How can a binder grip a surface that combines nonpolar proline rings with charged lysines and small polar groups? That is the problem posed by this mostly helical site on a TlpA family protein disulfide reductase from the FCB group. The binder is a nanobody (VHH).

Target sequence: MSRIRVAALLLFGFFVLTGCSKEEADTSTLKAPAFSLLTADGGRTISLSDYKGKVLILNFWATWCPPCKKEIPHFNELYEQYKGEGLEVLGVSVDQGGPSIVETYMKSTPPSLIPQYPVVMADREVAASYGPIGSIPVTFVIDRKGNVQKRLLGYQDKETSEAIIQKLL

Starting nanobody: QVQLVESGGGLVQAGGSLRLSCAASGFTLGGYYTYWYRQAPGKEREWVAAILPSPDGTEYADSVKGRFTISRDNAKNTVYLQMNSLKPEDTAVYYCYVVDLRDYWGQGTQVTVSA

Structure prediction before any mutation:
Amino acid sequence: MSRIRVAALLLFGFFVLTGCSKEEADTSTLKAPAFSLLTADGGRTISLSDYKGKVLILNFWATWCPPCKKEIPHFNELYEQYKGEGLEVLGVSVDQGGPSIVETYMKSTPPSLIPQYPVVMADREVAASYGPIGSIPVTFVIDRKGNVQKRLLGYQDKETSEAIIQKLL
Amino acid sequence: QVQLVESGGGLVQAGGSLRLSCAASGFTLGGYYTYWYRQAPGKEREWVAAILPSPDGTEYADSVKGRFTISRDNAKNTVYLQMNSLKPEDTAVYYCYVVDLRDYWGQGTQVTVSA
């Protein structure tokens, strides 16, 4: 009788301590790799640190990739809807032909199928640090502190991406 | 099997009109971004018009804005391109295009505008 009551009190105190520890451990463990990459138009360099305090969708794509192109309208809509709440979107092109391939695509393609958000050119070091990037699309959702909260392999519909960013905004 | 079939092309005099159709099978067009492209002899394929999944979203290339109208009939699973005030420069093969997990192109329909 008395050993069961003492065990119950110890279990109650133990649960309280354990609960507090576990909540804090889930929030902070995976920092996004730093980058400094040239925009496809060559006009500027964009770094991960430029997005501190923002929720960032970092999307690895290419102009020849049909599932990547299917995502572009979704990211355009999300960017337009949520940019006032601190959402940013950055496309990272893995096109082997360099920035002129992306520029030609932008000029020859309907507005709904081109990124309405910045695009930078991947370099080998950055692509390796995020992966490796074995297939595309690959999307990282990075929180306001610069931590990777999701790594999304392959095509994602708008609703899936929206649900993720809403939890972080 | 996904299939896109264009129709309604032909020969027309400058200033005339044609309506192109793109009928889809194997999927529902209302859930997709649907595009018209064209390719003139010796030129690169270029986009002409787009219709978005929502009923009122449309996009047009500058060269056709005000002359061409894209529309969708969900009951017929068909997208249309109404082409008015046609010019010889509009002479091309016109293609229907849908991007999904793969690129889907129709076979094309010839439009020829005589001076």
């Amino acid at each position: 009788m008395s050993r069961i009551r003492v065990a119950a009190l110890l279990l109650f105190g133990f649960f309280v301590l354990t609960g507090c520890s576990k909540e804090e451990a889930d929030t902070s463990t995976l920092k996004a790799p730093a980058f400094s990459l040239l925009t496809a138009d060559g006009g500027r360099t964009i770094s991960l640190s430029d997005y501190k305090g923002k929720v960032l969708i970092l999307n690895f794509w290419a102009t020849w990739c049909p599932p990547c192109k299917k995502e572009i309208p979704h990211f355009n809509e999300l960017y337009e809807q949520y940019k006032g709440e601190g959402l940013e979107v950055l496309g990272v092109s893995v096109d082997q032909g360099g920035p002129s391939i992306v520029e030609t695509y932008m000029k020859s393609t309907p507005p709904s199928l081109i990124p309405q958000y910045p695009v930078v050119m991947a370099d080998r070091e950055v692509a390796a640090s995020y992966g490796p990037i074995g297939s595309i699309p690959v999307t990282f959702v990075i929180d306001r502190k610069g931590n990777v909260q999701k790594r999304l392999l392959g095509y994602q519909d708008k609703e899936t991406s929206e649900a993720i960013i809403q939890k972080l905004l | 099997q996904v299939q896109l079939v264009e129709s309604g092309g032909g020969l027309v005099q400058a200033g005339g009109s044609l309506r192109l159709s793109c009928a889809a099978s194997g999927f529902t067009l209302g859930g997709y971004y649907t595009y018209w492209y064209r390719q003139a002899p010796g030129k690169e394929r270029e986009w002409v018009a787009a219709i978005l999944p929502s009923p009122d979203g449309t996009e047009y290339a500058d060269s056709v804005k005000g002359r061409f109208t894209i529309s969708r009939d969900n009951a017929k699973n068909t997208v249309y391109l109404q082409m008015n005030s046609l010019k010889p420069e509009d002479t091309a093969v016109y293609y229907c295009y849908v991007v999904d997990l793969r690129d889907y192109w129709g076979q094309g329909t010839q439009v020829t505008v005589s001076a």

Nothing here is measured: the structures and the outcomes are all computed predictions. Residues are numbered sequentially along each chain, not by an antibody scheme. Every substitution is in the binder, and each step starts from the best design so far.

## Step 1: Y35I, E59Y, Y97L

Binder Tyr35 rests on target Pro110 and Leu113, and binder Glu59 on target Pro111 and Ser112; both hydrogen-bond to that serine. Binder Tyr97 hydrogen-bonds to target Lys69. What do Y35I, E59Y and Y97L do to affinity?

Prediction: They lower it sharply, and the starting design stays. No reliable pose emerges. Three hydrogen-bonding side chains change together, so none can be blamed individually.

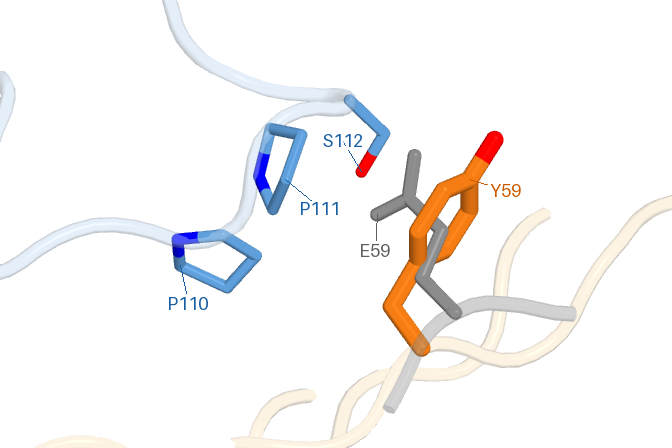
E59Y beside target Pro110, Pro111 and Ser112, with the old side chain gray, the new one orange and target residues blue. These views use one predicted model apiece and draw its polar contacts as dashes; only those that persist from model to model count as bonds in the text.

## Step 2: L52S, D100E

Binder Leu52 grazes target Ser112, while Asp100 in CDR3 forms a salt bridge with target Lys70. After L52S and D100E, how does the binder compare with the best design so far?

Prediction: It is expected to bind far worse, and both substitutions are dropped. Its placement becomes uncertain. Glutamate keeps the charge, so its extra length or the loss of leucine's bulk may be responsible.

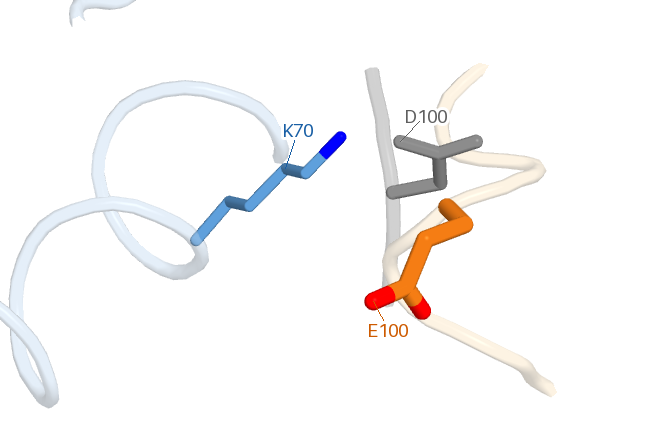
D100E beside target Lys70.

## Step 3: E59W

Glu59, in CDR2, hydrogen-bonds to both the backbone and the side chain of target Ser112. Is complex formation favoured or disfavoured by E59W?

Prediction: Strongly disfavoured, so Glu59 stays. There is no dependable structure to inspect, but a bulky indole cannot accept hydrogen bonds as a carboxylate does, which probably costs the hold on the serine.

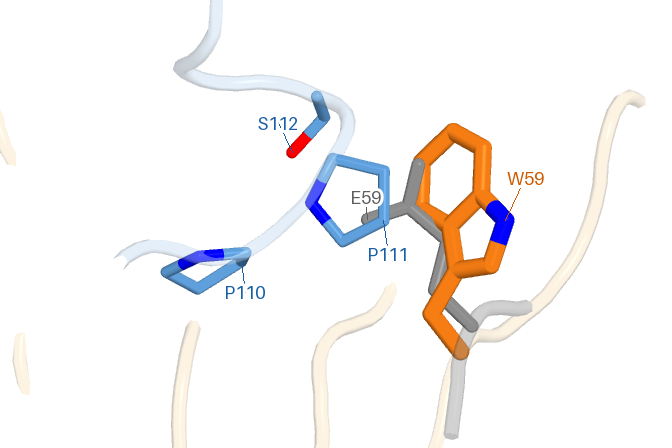
E59W beside target Pro110, Pro111 and Ser112.

## Step 4: R102H

Arg102, in CDR3, only brushes target Pro66. Would R102H be a gain or a loss for binding?

Prediction: Neither, and the starting design remains the best so far. Histidine touches the proline just as lightly, suggesting that neither side chain adds much directly to the interface.

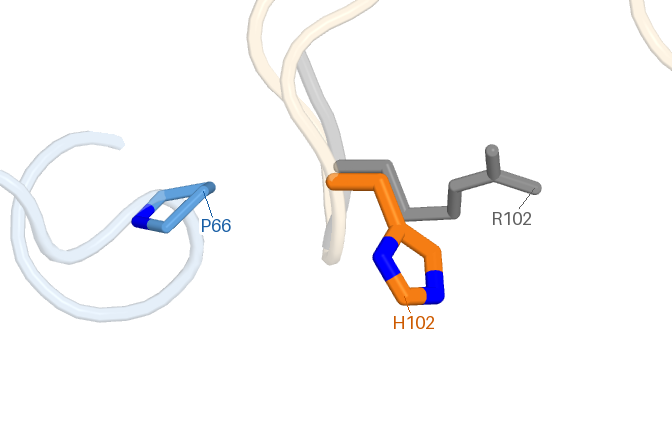
R102H beside target Pro66.

## Step 5: D100E, D103E

Binder Asp100 and Asp103 form salt bridges with target Lys70 and Lys69, respectively, and Asp103 also lies against target Pro66. What do D100E and D103E do to affinity?

Prediction: They reduce it greatly, so both aspartates stay. The model finds no convincing pose. Each side chain keeps its charge and gains just one methylene, which suggests that geometry matters for at least one salt bridge.

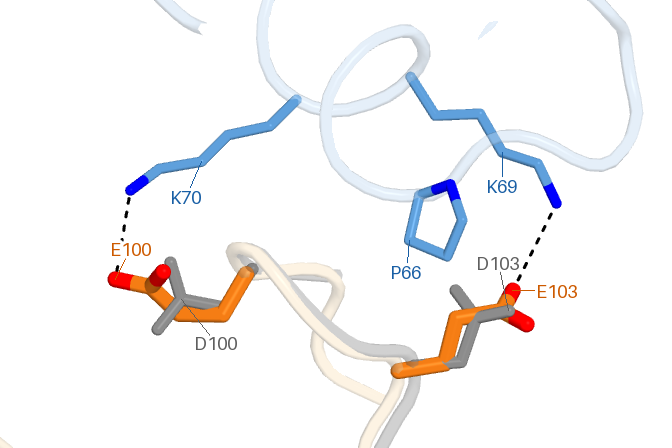
D100E and D103E beside target Pro66, Lys69 and Lys70.

## Step 6: Y35W, Y97L, L101I

Binder Tyr35 and Tyr97 hydrogen-bond to target Ser112 and Lys69, respectively, and binder Leu101 leans on target Tyr155. Following Y35W, Y97L and L101I, how does binding compare with the best design so far?

Prediction: Modelled binding is far worse, and all three are discarded. The new contacts cannot be assigned. Losing the tyrosine hydroxyls or crowding the interface with tryptophan could explain it, but no cause is isolated.

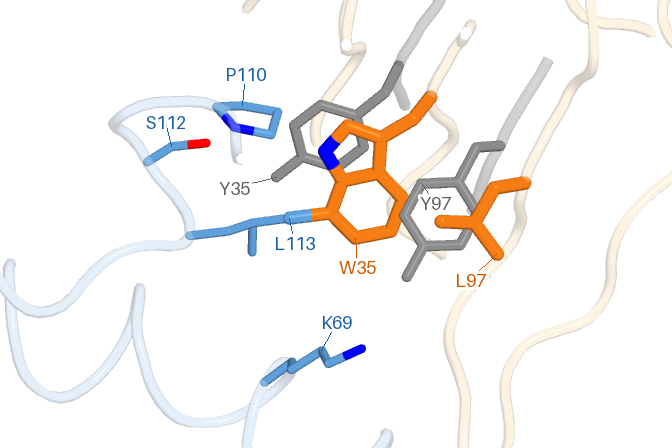
Y35W and Y97L beside target Lys69, Pro110, Ser112 and Leu113.

## Step 7: G31D, R102H

Gly31, in CDR1, has no stable contact with the target, and binder Arg102 skims target Pro66. Do G31D and R102H favour or disfavour complex formation?

Prediction: They favour it, and both are carried forward. Binder Asp31 makes no lasting contact and His102 still only skims the proline, so contacts do not explain the gain. Since R102H alone is neutral, G31D seems to matter, either by itself or together with the histidine.

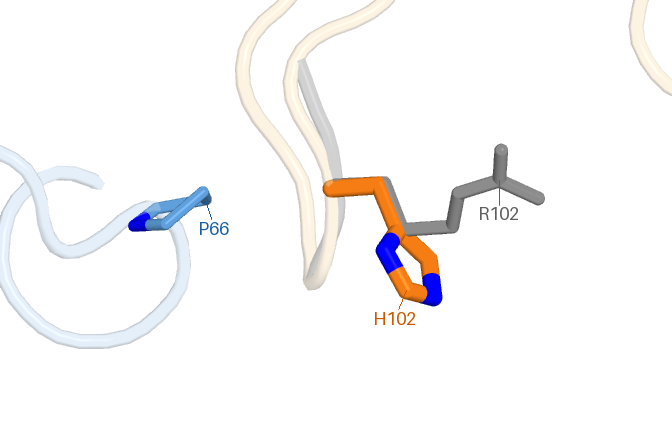
R102H near target Pro66.

## Step 8: Y33N

Tyr33, in CDR1, lies against target Pro73 and Ser112 and hydrogen-bonds to target Glu77. Would Y33N be a gain or a loss for binding?

Prediction: Neither, so Tyr33 stays. The shorter asparagine loses the hydrogen bond and scarcely reaches the proline and serine. The tyrosine's contacts appear dispensable in this design.

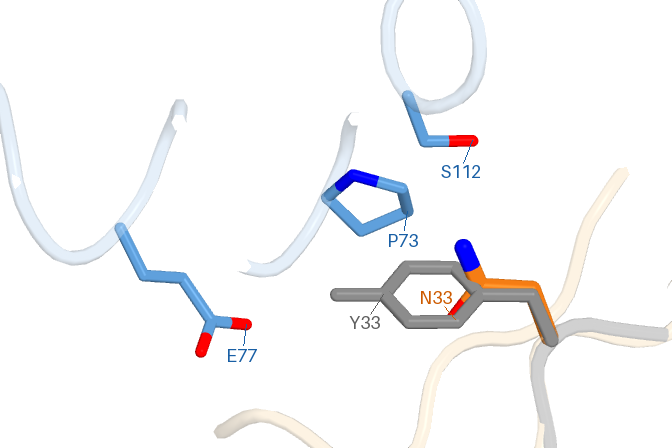
Y33N beside target Pro73, Glu77 and Ser112.

## Step 9: Y33V, Y97E

Binder Tyr33 contacts target Pro73, Glu77 and Ser112, while Tyr97 in CDR3 hydrogen-bonds to target Lys69. What do Y33V and Y97E do to affinity?

Prediction: Computed affinity falls steeply, and neither is kept. No trustworthy pose results, even though glutamate could in principle pair with lysine. The tolerance for Y33N casts suspicion on Y97E, but valine differs from asparagine and may also do harm.

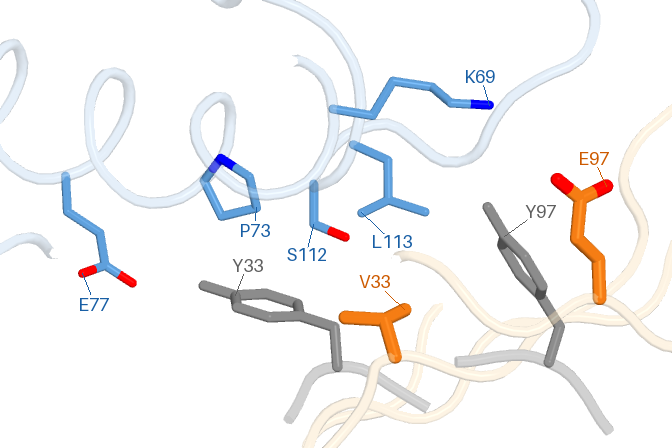
Y33V and Y97E beside target Lys69, Pro73, Glu77, Ser112 and Leu113.

## Step 10: E59S

Binder Glu59 sits against target Pro111 and hydrogen-bonds to target Ser112. After E59S, how does the binder compare with the best design so far?

Prediction: It is expected to bind much worse, and Glu59 is retained. The pose is unresolved. A small polar side chain fares badly, as does the large tryptophan, so the site probably needs glutamate's reach and its carboxylate.

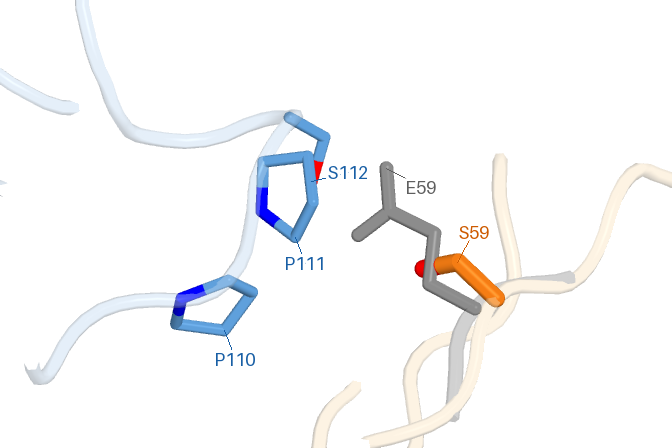
E59S beside target Pro110, Pro111 and Ser112.

## Step 11: Y35F, L52G, E59I

Binder Tyr35 and Glu59 hydrogen-bond to target Ser112, and binder Leu52 now presses against it. Is complex formation favoured or disfavoured by Y35F, L52G and E59I?

Prediction: Heavily disfavoured, and the set is dropped. The binder cannot be placed with confidence. All three of these partners of the serine change, although the single substitutions at Glu59 suggest that its loss could be enough.

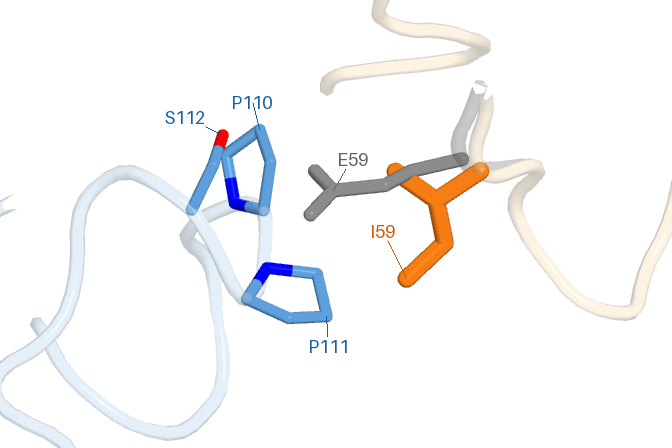
E59I, with the variant laid onto the earlier design's pose, beside target Pro110, Pro111 and Ser112.

## Step 12: G30R

Gly30, in CDR1, makes no persistent contact with the target. Would G30R be a gain or a loss for binding?

Prediction: A gain, and G30R joins the best design so far. Arginine makes no persistent contact either, so the interface offers no direct explanation. Replacing a flexible glycine might restrict the loop's shape, or the added charge might act at a distance.

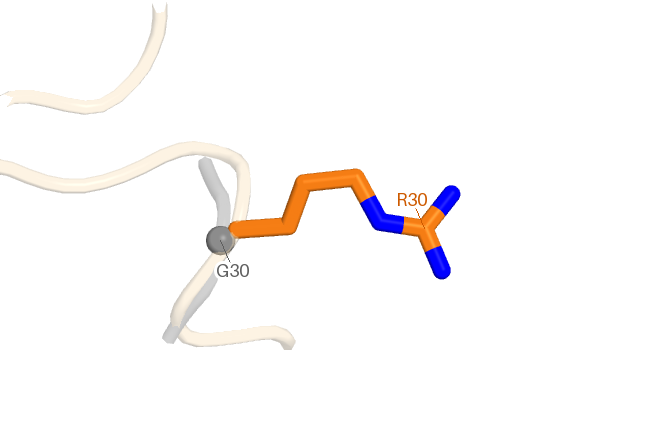
G30R, with no target residue close enough to be drawn.

## Step 13: Y33N

With Arg30 now in the same loop, binder Tyr33 still touches target Pro73 and Ser112 and hydrogen-bonds to target Glu77. What does Y33N do to affinity here?

Prediction: It lowers it, and Tyr33 stays. Asparagine again gives up the hydrogen bond and most of the packing. The same contact changes are neutral in step 8, so their cost seems to depend on the rest of the loop.

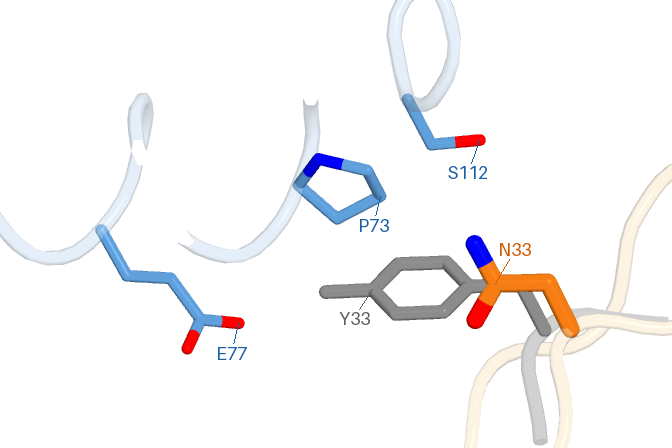
Y33N near target Pro73, Glu77 and Ser112.

## Step 14: Y33N, P53T, L101Q

Binder Tyr33 contacts target Pro73, Glu77 and Ser112. Pro53 in CDR2 has no regular target partner, and Leu101 in CDR3 rests on target Tyr155. Following Y33N, P53T and L101Q, how does binding compare with the best design so far?

Prediction: Modelled binding is better, and all three are carried forward. Binder Asn33 only grazes target Pro73 and Ser112, and binder Thr53 finds no regular partner. Binder Gln101 leaves the tyrosine and brushes target Pro66 and Pro67, while binder Val99 loses its contact with target Leu113.

These thinner contacts do not explain the gain. Because Y33N alone is harmful in this background, P53T, L101Q or the combination presumably compensates.

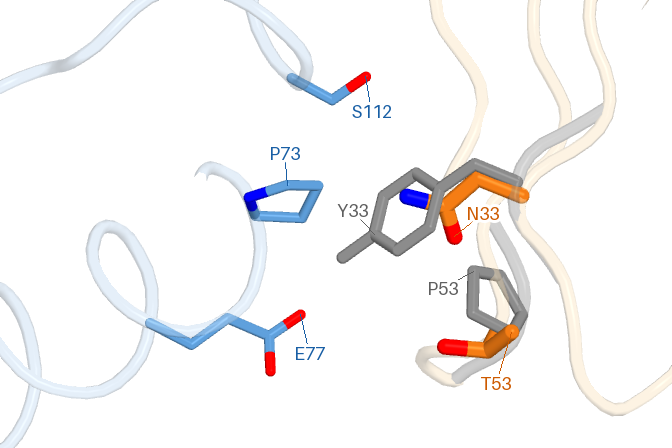
Y33N and P53T with target Pro73, Glu77 and Ser112.

## Step 15: Y35I, L52F

Binder Tyr35 covers target Pro110 and Leu113 and hydrogen-bonds to target Ser112, which binder Leu52 also touches. Do Y35I and L52F favour or disfavour complex formation?

Prediction: They disfavour it, and neither is kept. Binder Ile35 preserves the packing but loses the hydrogen bond, and binder Phe52 reaches target Ser112 and Leu113. Binder Ala50 and Glu59 gain contact with target Pro110, while Glu59 stops packing against the serine. The added nonpolar contact may not repay the altered hold on that serine, though neither substitution is tested alone.

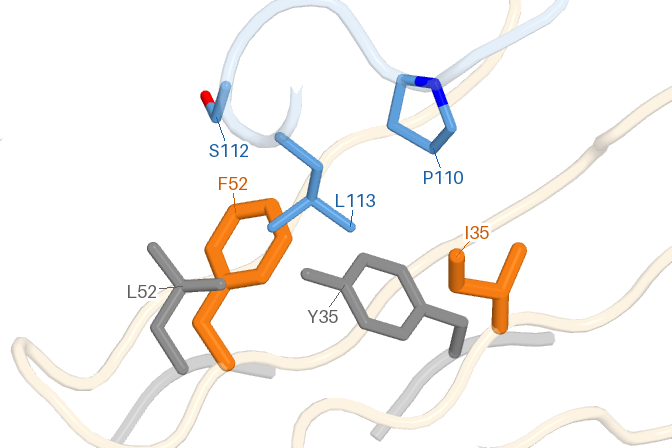
Y35I and L52F beside target Pro110, Ser112 and Leu113.

## Step 16: H102F

Binder His102 makes only glancing contact with target Pro66. Would H102F be a gain or a loss for binding?

Prediction: Neither, so His102 stays. Phenylalanine's contact is just as slight. With arginine, histidine and phenylalanine all behaving similarly, this position probably lies at the edge of the interface.

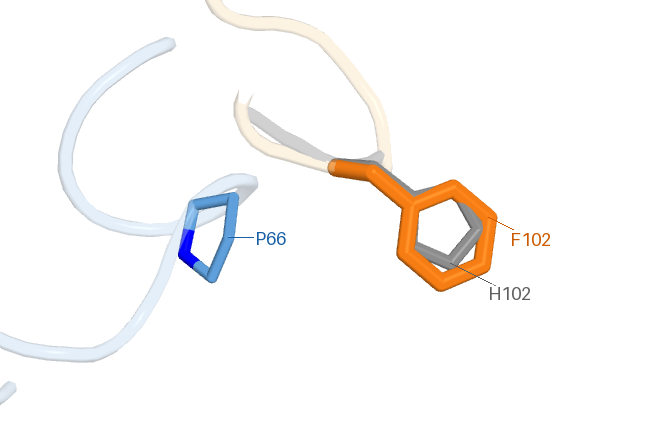
H102F beside target Pro66.

## Step 17: N33F, D103M

Binder Asn33 lightly touches target Pro73 and Ser112. Binder Asp103 lies against target Pro66 and forms a salt bridge with target Lys69. What do N33F and D103M do to affinity?

Prediction: They lower it severely, and both are rejected. No clear pose remains. Methionine cannot form the salt bridge, which is the likelier cause since binder position 33 accommodates an aromatic ring in earlier designs, but N33F may contribute.

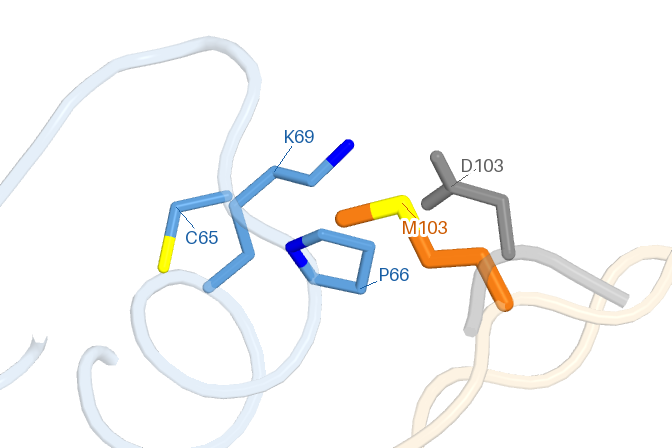
D103M, with the variant laid onto the earlier design's pose, beside target Cys65, Pro66 and Lys69.

## What this target wants

The best design overall comes from step 14. It carries G30R, G31D, Y33N, P53T, L101Q and R102H, and it is predicted to bind far better than the start, with a confidently modelled interface.

Final nanobody: QVQLVESGGGLVQAGGSLRLSCAASGFTLRDYNTYWYRQAPGKEREWVAAILTSPDGTEYADSVKGRFTISRDNAKNTVYLQMNSLKPEDTAVYYCYVVDQHDYWGQGTQVTVSA

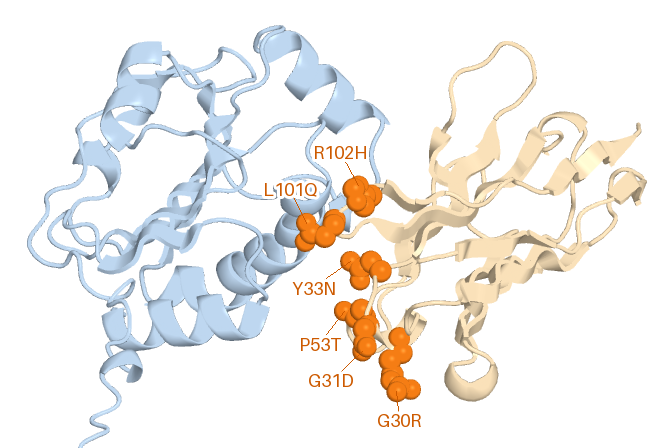
The whole final complex, with the target pale blue, the binder pale orange and side chains that differ from the start as orange spheres.

The predictions favour a binder that holds two patches. At target Thr109 to Leu113, binder Tyr35, Leu52, Glu59 and the framework residue Trp47 supply packing, while Tyr35 and Glu59 hydrogen-bond to target Ser112. Glutamate at binder position 59 has the firmest support, from single substitutions. The case for a hydroxyl-bearing ring at 35 rests on combined changes, and Trp47 is never varied.

At the other patch, binder Val99 lies against target Pro66 and Lys69, and binder Asp100 and Asp103 pair with target Lys70 and Lys69. Short acidic side chains are favoured for these salt bridges. Binder Tyr97 is also worth keeping: its hydrogen bond is not among the final contacts, but every combination that replaces it fares much worse.

The predicted gains come from changes around this core, among binder positions 30, 31, 33, 53, 101 and 102, and contacts do not account for them. The predictions therefore favour varying the periphery and rechecking a substitution when its neighbours change. They argue against replacing binder Glu59, lengthening or neutralising its two bridging aspartates, and trading hydrogen bonds to target Ser112 for nonpolar bulk.